# Binding a strand edge and a helix on an N-acetyltransferase domain

How can a small protein satisfy an exposed strand edge, cover a hydrophobic patch and accommodate the charges around both? That is the problem this site poses on an N-acetyltransferase domain-containing protein from Bacillales. Structures and binding changes here are all computed predictions, and none is measured.

Target sequence: MEYHFVTKLSESQIEQLEKMFQVEWWTKGREFGDIKMMIENSDTIIGCCDPSNNELIGFTRVLTDYVYKAFIFDVIVKEPYRGKNLGRVLIDFVLETPSLQKVKHFELYCLPEMVSFYKKWDFSEELGELTFMRKVRK

Starting binder, 89 residues: MSKRQKKALRKAMEPMMKLQDLGYEEVYIVLIPDDGDEDKYPLRNRVRRPPEGSLSKKNEKEAEKAIKRLRELAKEYGFEVEVLDPDEQ

Computed backbone of the complex, before any changes:
């Protein structure tokens, strides 16, 4: 079955993205206005659509300086469409994006069970002598 | 995707993103990811022209350059480009 990939979302597709976010634990609670701001400030977005109804069924976004770092966020494929290699295609799209070809490091967060998936593109858990730190604003 | 298909994708994305920037609302890269063989992801580009008169003459000229580039890439890499009129299909 063929799927349509887009690098820009219509307002209707942003509404669909809001609904998609309510299903995933780390995106649940994101509101429409904040999602629009998120998209406007994401340097790349990739959407995947079912061509039969133009439904948004997959998504990812990238924040980058175009030279040193690119962070891949919010890799989502709707549950009914999983197991069809769509997540793999989303990552291929990100890595082949022309404006990202100079970027030295691609980084992402994933669940432990997804590590083997991302190793297909040579992502690694190794940070050398660095560690990760997070501040949570209350 | 094979190395050649990835290069084709990367090259096609530039004119397709240009079309989006110029005001094309239906610009798709079409893939069939579930055929079981990643080296055989058939790549196609599908683009629907906006209604006549919806773009400036300058932007129409730039859009036609981008479409021409897509057709050149399609010939070079062996993929397809579908350009639809506003009301087609």
């Amino acid at each position: 079955m063929e799927y349509h990939f887009v690098t820009k979302l219509s307002e209707s597709q942003i509404e669909q993205l809001e609904k998609m976010f309510q299903v995933e634990w780390w995106t649940k609670g994101r509101e429409f206005g904040d999602i629009k701001m998120m998209i406007e400030n994401s340097d790349t977005i990739i959407g995947c659509c079912d061509p039969s109804n133009n439904e948004l069924i997959g998504f990812t976004r990238v924040l980058t300086d175009y030279v040193y770092k690119a962070f891949i966020f919010d890799v989502i494929v709707k549950e009914p469409y999983r197991g069809k290699n769509l997540g793999r295609v989303l990552i291929d799209f990100v890595l082949e994006t022309p404006s990202l070809q100079k970027v030295k490091h691609f980084e992402l967060y994933c669940l432990p069970e997804m590590v083997s998936f991302y190793k297909k593109w040579d992502f690694s858990e190794e940070l050398g002598e660095l560690t990760f730190m997070r501040k949570v604003r209350k | 995707m094979s190395k050649r298909q990835k290069k084709a994708l990367r090259k096609a994305m530039e004119p397709m993103m240009k079309l989006q920037d110029l005001g094309y609302e239906e610009v798709y890269i079409v893939l069939i990811p579930d055929d079981g063989d990643e080296d055989k992801y058939p790549l196609r580009n599908r683009v629907r022209r906006p209604p006549e008169g919806s773009l400036s003459k300058k932007n129409e000229k730039e859009a036609e350059k981008a479409i021409k580039r897509l057709r050149e890439l399609a010939k070079e890499y062996g993929f397809e480009v579908e350009v639809l009129d506003p009301d087609e299909q």

Initially, the binder's first strand pairs with target Y3 and F5, while its first helix lies across target F93 to Q101. Each candidate is compared with the template, the best design so far. Substitutions are always in the binder.

## The helix face and its neighbours

What affinity change is expected from L9M, R10M, E14Y and R46E, when L9 touches target F93 and E96, E14 touches P98, and R10 and R46 form salt bridges with E96 and E2?

A large predicted decrease. M9 and Y14 retain the old contacts, but M10 keeps only target Q101 and E46 merely grazes H4. Losing both salt bridges may contribute.

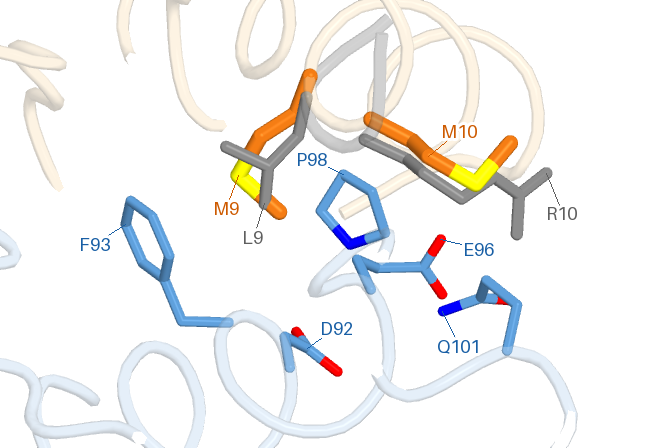
R10M and L9M beside target F93, E96 and Q101, with old side chains gray, new ones orange and target residues blue. Throughout, dashed lines are the polar contacts of just the one model drawn; the text goes by what most predictions agree on, which may be fewer bonds.

Binder R10, E38 and R44 pair with target E96, R88 and E2, while P33 rests against Y3, N85, L86 and V89. Are R10K, P33R, E38D and R44F predicted to strengthen binding?

No, it appears much weaker. D38 keeps its salt bridge, but those to target E96 and E2 vanish. R33 gains hydrogen bonds while abandoning target L86 and V89, possibly a poor exchange.

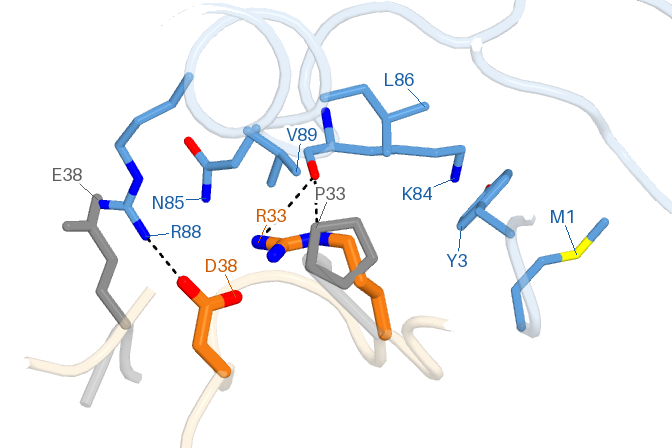
P33R and E38D near target M1, Y3, K84 and R88.

Would you expect Q20L and Y41F to destabilise the complex, given that Q20 hydrogen-bonds to target T7 and Y41 touches V89?

Yes, it is likely destabilised. L20 hardly reaches target T7, and F41 has no lasting contact. Both substitutions remove polar groups that these positions may need.

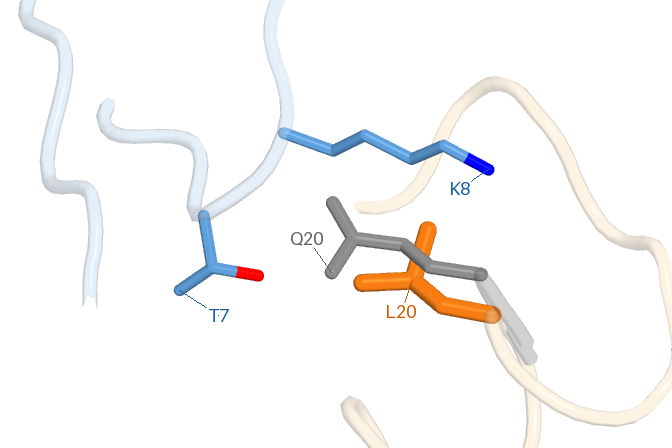
Q20L beside target T7 and K8.

Binder R10 pairs with target E96, Q20 bonds to T7, V27 grazes F5 and V6, and Y28 touches H4 and V6. Should binding improve with R10Q, Q20N, V27I and Y28K?

No, it is predicted to worsen. The pose shifts, and K28 replaces binder I29 opposite target F5. Q10 retains hydrogen bonds, but the shorter N20 loses target T7, which may contribute.

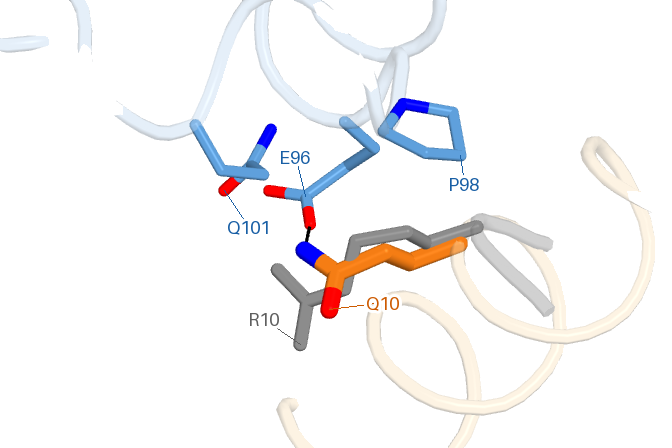
R10Q beside target E96, P98 and Q101.

Should L9K and R44W be avoided, when L9 covers target F93 and E96 and R44 pairs with E2?

Together, yes: predicted binding drops sharply. No reliable binding arrangement emerges, so the contacts offer no explanation.

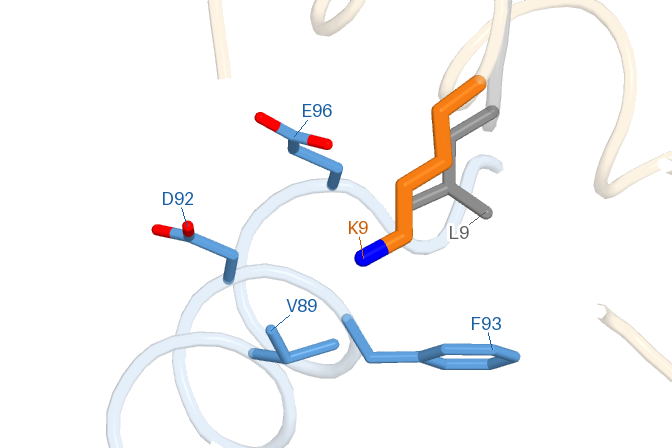
L9K with target V89, D92, F93 and E96.

Binder L9 and L31 both touch target F93, V30 touches E2 and H4, and E38 pairs with R88. Do L9K, V30I, L31Y and E38N cost anything?

Yes, much predicted binding is lost. K9 and I30 keep their neighbours, but Y31 leaves target F93 for L86 and V89, and N38 disengages. A charge beside that aromatic ring and the missing salt bridge are plausible penalties.

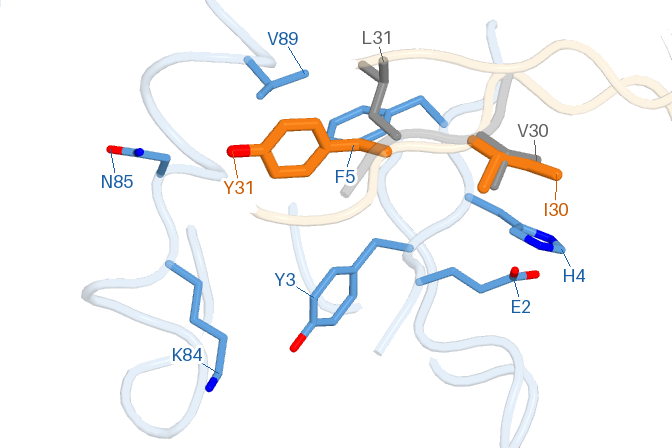
L31Y and V30I near target E2, Y3, H4, F5 and V89.

## The strand pairing and the acidic rim

What affinity change is expected from M17E and D21E, when M17 only brushes target T7 and D21 has no stable contact?

A large predicted increase, making this candidate the template. E17 just reaches target T97 and P98, and E21 still contacts nothing consistently. The pose shifts, however, and binder Y28 now pairs with the backbone of target F5. This new strand register may help, though it also appears in the weaker candidate containing Y28K.

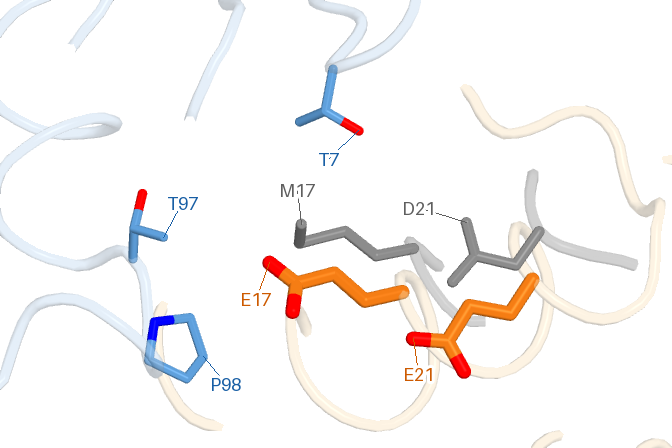
M17E and D21E with target T7, T97 and P98.

Binder R10 pairs with target E96, E26 bonds to T7, Y28 covers F5 and F93, and I29 touches E2 and H4. Are R10L, E26L, Y28W and I29S predicted to strengthen binding?

No, it appears far weaker. W28 preserves the strand pairing, but L10 leaves target E96 and L26 loses T7. S29 swaps hydrophobic packing for a hydrogen bond to target E2, perhaps leaving the strand poorly covered.

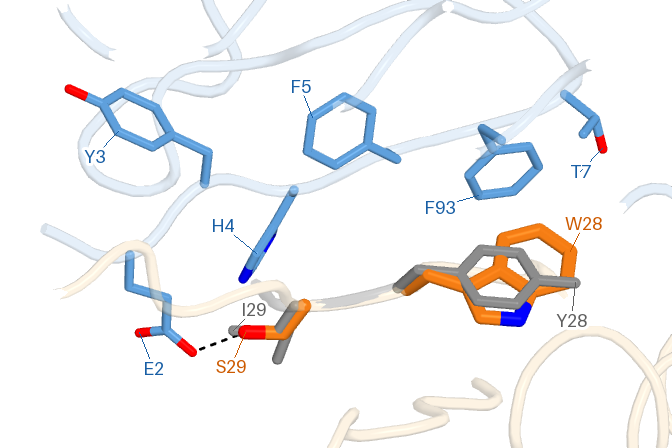
Y28W and I29S beside target E2, H4, F5 and F93.

Binder K6 and R44 form salt bridges with target D92 and E2, while V27 touches H4 and R46 grazes it. Would you expect K6D, V27I, R44Q and R46Y to destabilise the complex?

Yes, probably severely. I27 still touches target H4, but Q44 and Y46 disengage. D6 sits near target D92 and E96, where like charges presumably repel.

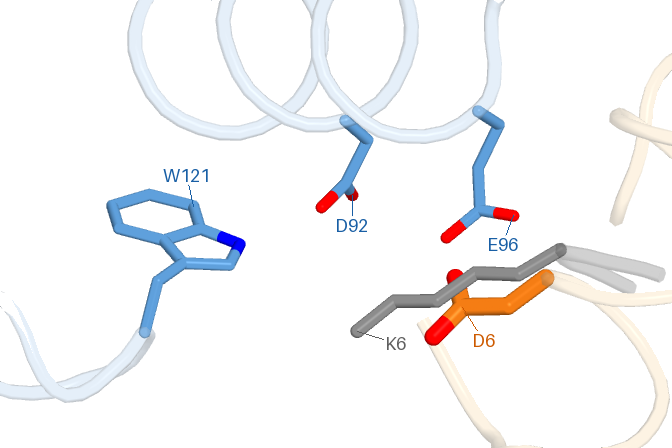
K6D near target D92, E96 and W121.

Binder M1 and K6 engage target D92, M13 touches T97 and P98, and R44 pairs with E2. Should binding improve with M1N, K6R, M13F and R44G?

No, the prediction is worse. F13 adds contacts with target F93 and E96, but N1 and G44 lose theirs, and R6 forms no salt bridge. The extra packing apparently cannot compensate.

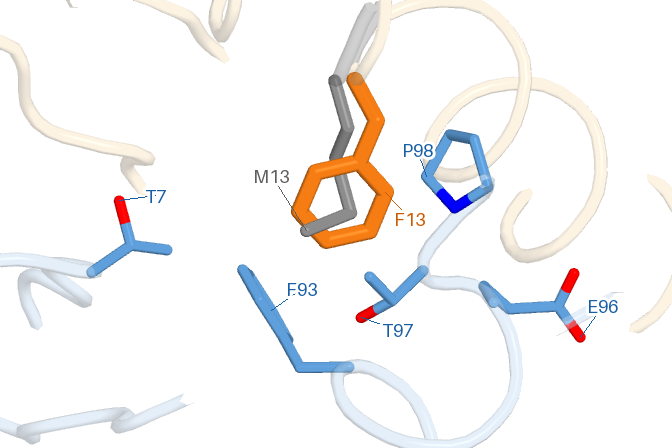
M13F among target F93, E96, T97 and P98.

Should K6L and L9E be avoided, when K6 pairs with target D92 and L9 touches F93 and E96?

As a pair, yes: predicted binding drops. L6 stays against target D92 and E96 without a salt bridge, and E9 touches only F93. Removing a positive charge and adding a negative one probably suits this acidic helix poorly.

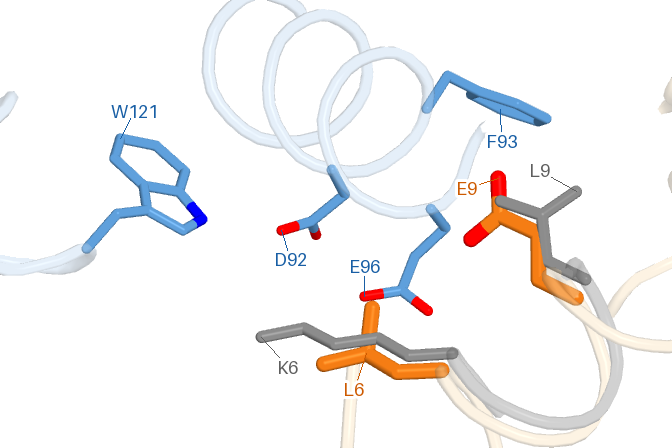
K6L and L9E beside target D92, F93 and E96.

Do Y28H and Y41F cost anything, when Y28 covers target F5 and F93 and Y41 touches N85 and V89?

Yes, predicted binding falls. F41 disengages, H28 moves to target H4 and V6, and binder I29 again pairs with target F5. Histidine may hold the template's register less well than tyrosine.

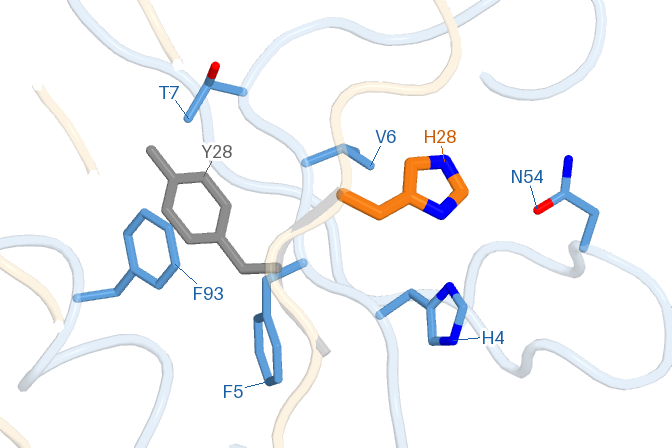
Y28H near target H4, F5, V6 and F93.

## The loops and the strand's side chains

What affinity change is expected from Q20E and Y41L, when Q20 bonds to target T7 and touches K8, and Y41 touches N85 and V89?

A large predicted decrease. E20 remains beside target K8 but loses the hydrogen bond, and L41 loses its contacts. Either loss could matter, and a nearby lysine evidently does not guarantee glutamate a salt bridge.

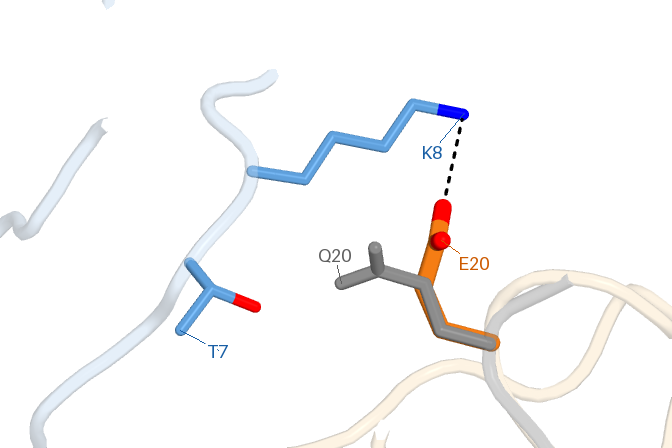
Q20E beside target T7 and K8.

Binder L31 now touches target M1, and the backbone of G36 bonds to N85. Are L31E and G36D predicted to strengthen binding?

Yes, it appears stronger, and this candidate becomes the template. E31 only skims target M1 and E2, while D36 forms a salt bridge with R88. That pairing may help, although the two substitutions are not separated.

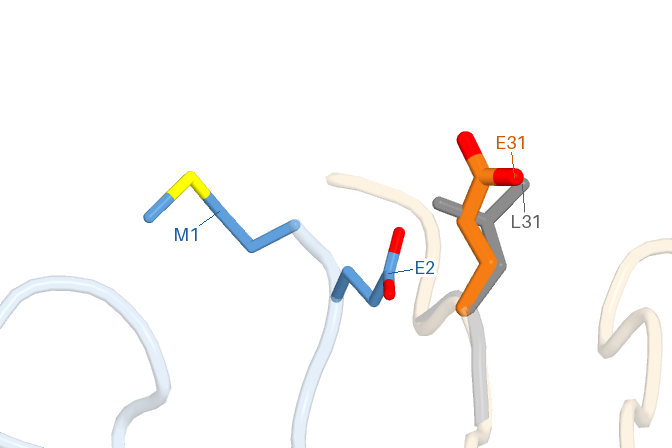
L31E beside target M1 and E2.

Would you expect E26V, P42R, K57R and A74G to destabilise the complex, when E26 just brushes target V6 and the others make no regular contact?

No, it is likely stabilised, and all four enter the template. V26 still only brushes target V6, and the others remain uninvolved. Binder E17 gains a hydrogen bond to target T7, while binder Y41 loses contacts with N85 and V89. These changes do not clearly explain the gain.

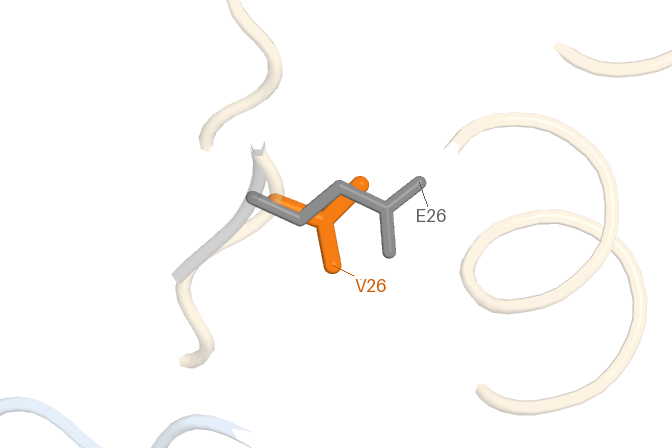
E26V, with no target residue near enough to be drawn.

Should binding improve with R10K and V27I, when R10 touches target E96 and Q101, forming a salt bridge with the former, and V27 touches H4?

No, it is predicted to stay about the same, so the template stands. Both side chains keep their neighbours, though K10 lacks the salt bridge. That bridge therefore seems dispensable here, a caution against blaming earlier losses on it alone.

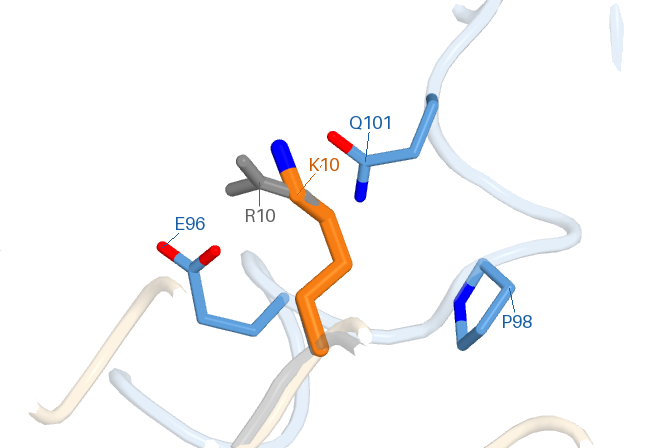
R10K beside target E96, P98 and Q101.

Binder E17 and D36 hydrogen-bond to target T7 and N85, while V26 grazes V6 and P33 grazes N85. Should E17I, V26L, P33F and D36E be avoided?

In combination, yes: predicted binding drops. I17 turns to target P98, L26 stays marginal, and F33 and E36 find no lasting partner. The added bulk seemingly fails to repay the lost hydrogen bonds.

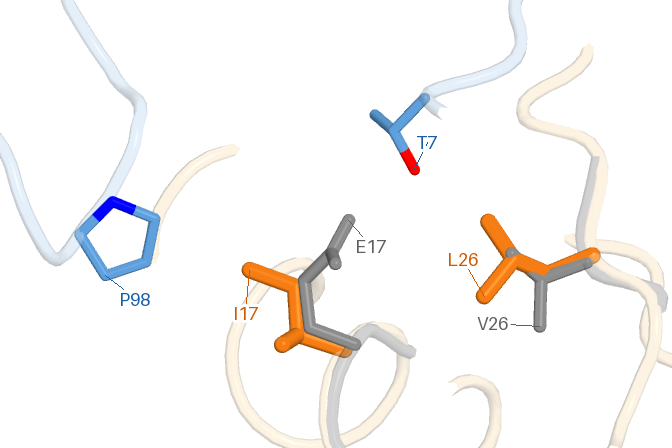
E17I and V26L with target T7 and P98.

Binder V27 and I29 touch target H4, while Y28 and V30 cover F5 and F93. Do V27W, Y28F, I29V and V30S cost anything?

Yes, predicted binding declines. The backbone pairing survives, as does the packing at binder positions 27 to 29, but S30 no longer reaches target F93. A small polar residue probably covers this hydrophobic patch poorly.

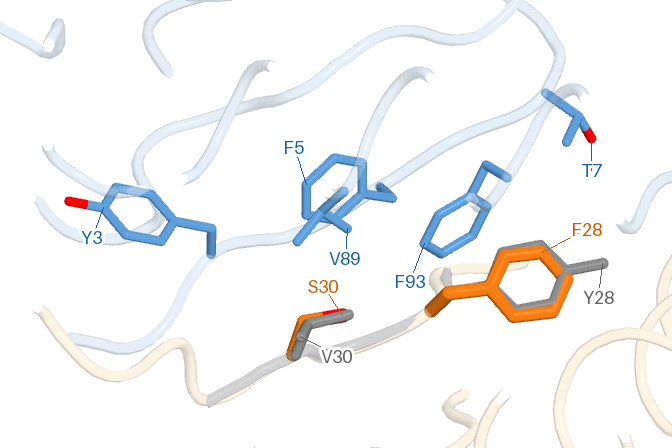
Y28F and V30S beside target Y3, F5, V89 and F93.

What affinity change is expected from V26F and Y28R, when V26 grazes target V6 and Y28 covers F5 and F93?

A large predicted decrease. F26 settles against target T7, and binder E17 loses its hydrogen bond there. R28 keeps the backbone bond but stops packing against target F5. Both crowding and the lost ring are plausible causes.

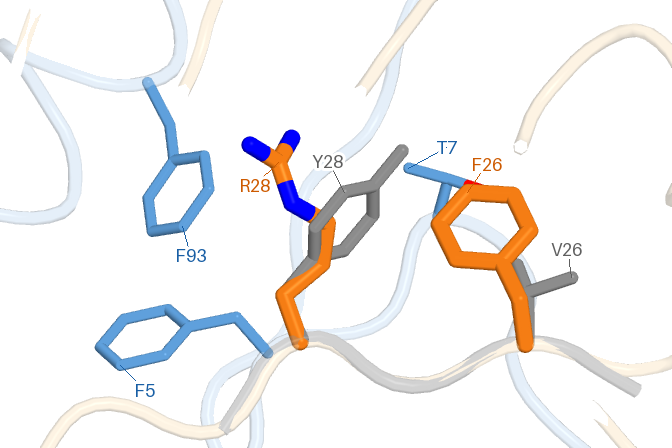
Y28R and V26F near target F5, T7 and F93.

## The whole interface

The best design carries M17E, D21E, E26V, L31E, G36D, P42R, K57R and A74G. It is predicted to bind far better than the starting binder, with a confidently modelled interface.

Final sequence: MSKRQKKALRKAMEPMEKLQELGYEVVYIVEIPDDDDEDKYRLRNRVRRPPEGSLSRKNEKEAEKAIKRLRELGKEYGFEVEVLDPDEQ

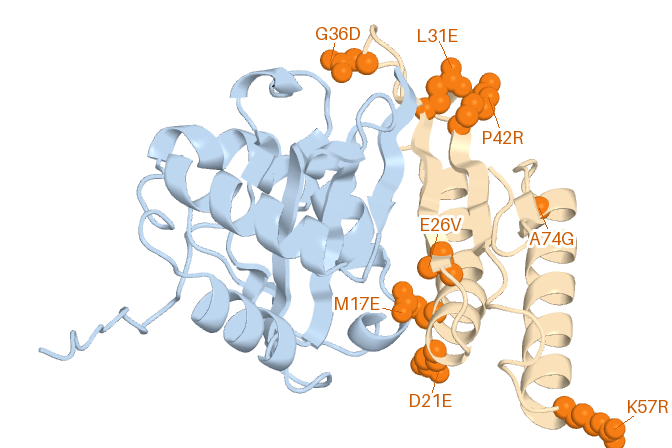
The final complex, with the target pale blue, the binder pale orange and side chains that differ from the start as orange spheres.

The predictions favor a binder strand whose positions 28, 30 and 32 pair with the backbone of target F5, Y3 and M1. They favor tyrosine at 28 and hydrophobic side chains at 9 and 30 around target F93, with binder M13 against target T97 and P98.

Around that core, the favored binder places K6 by target D92, R44 by E2, and arginine or lysine at position 10 by E96. Binder E17 and Q20 hydrogen-bond to target T7, while binder D36 and E38 meet target N85 and R88.

The predictions discourage acidic residues facing target D92 and E96, charged or small polar residues over F93, and bulky replacements for the hydrogen-bonding partners of T7. Candidates replacing binder R44 or Y41 also fare worse, although the final contacts do not explain a need for Y41. Every candidate combines substitutions, so these preferences at single positions remain inferences.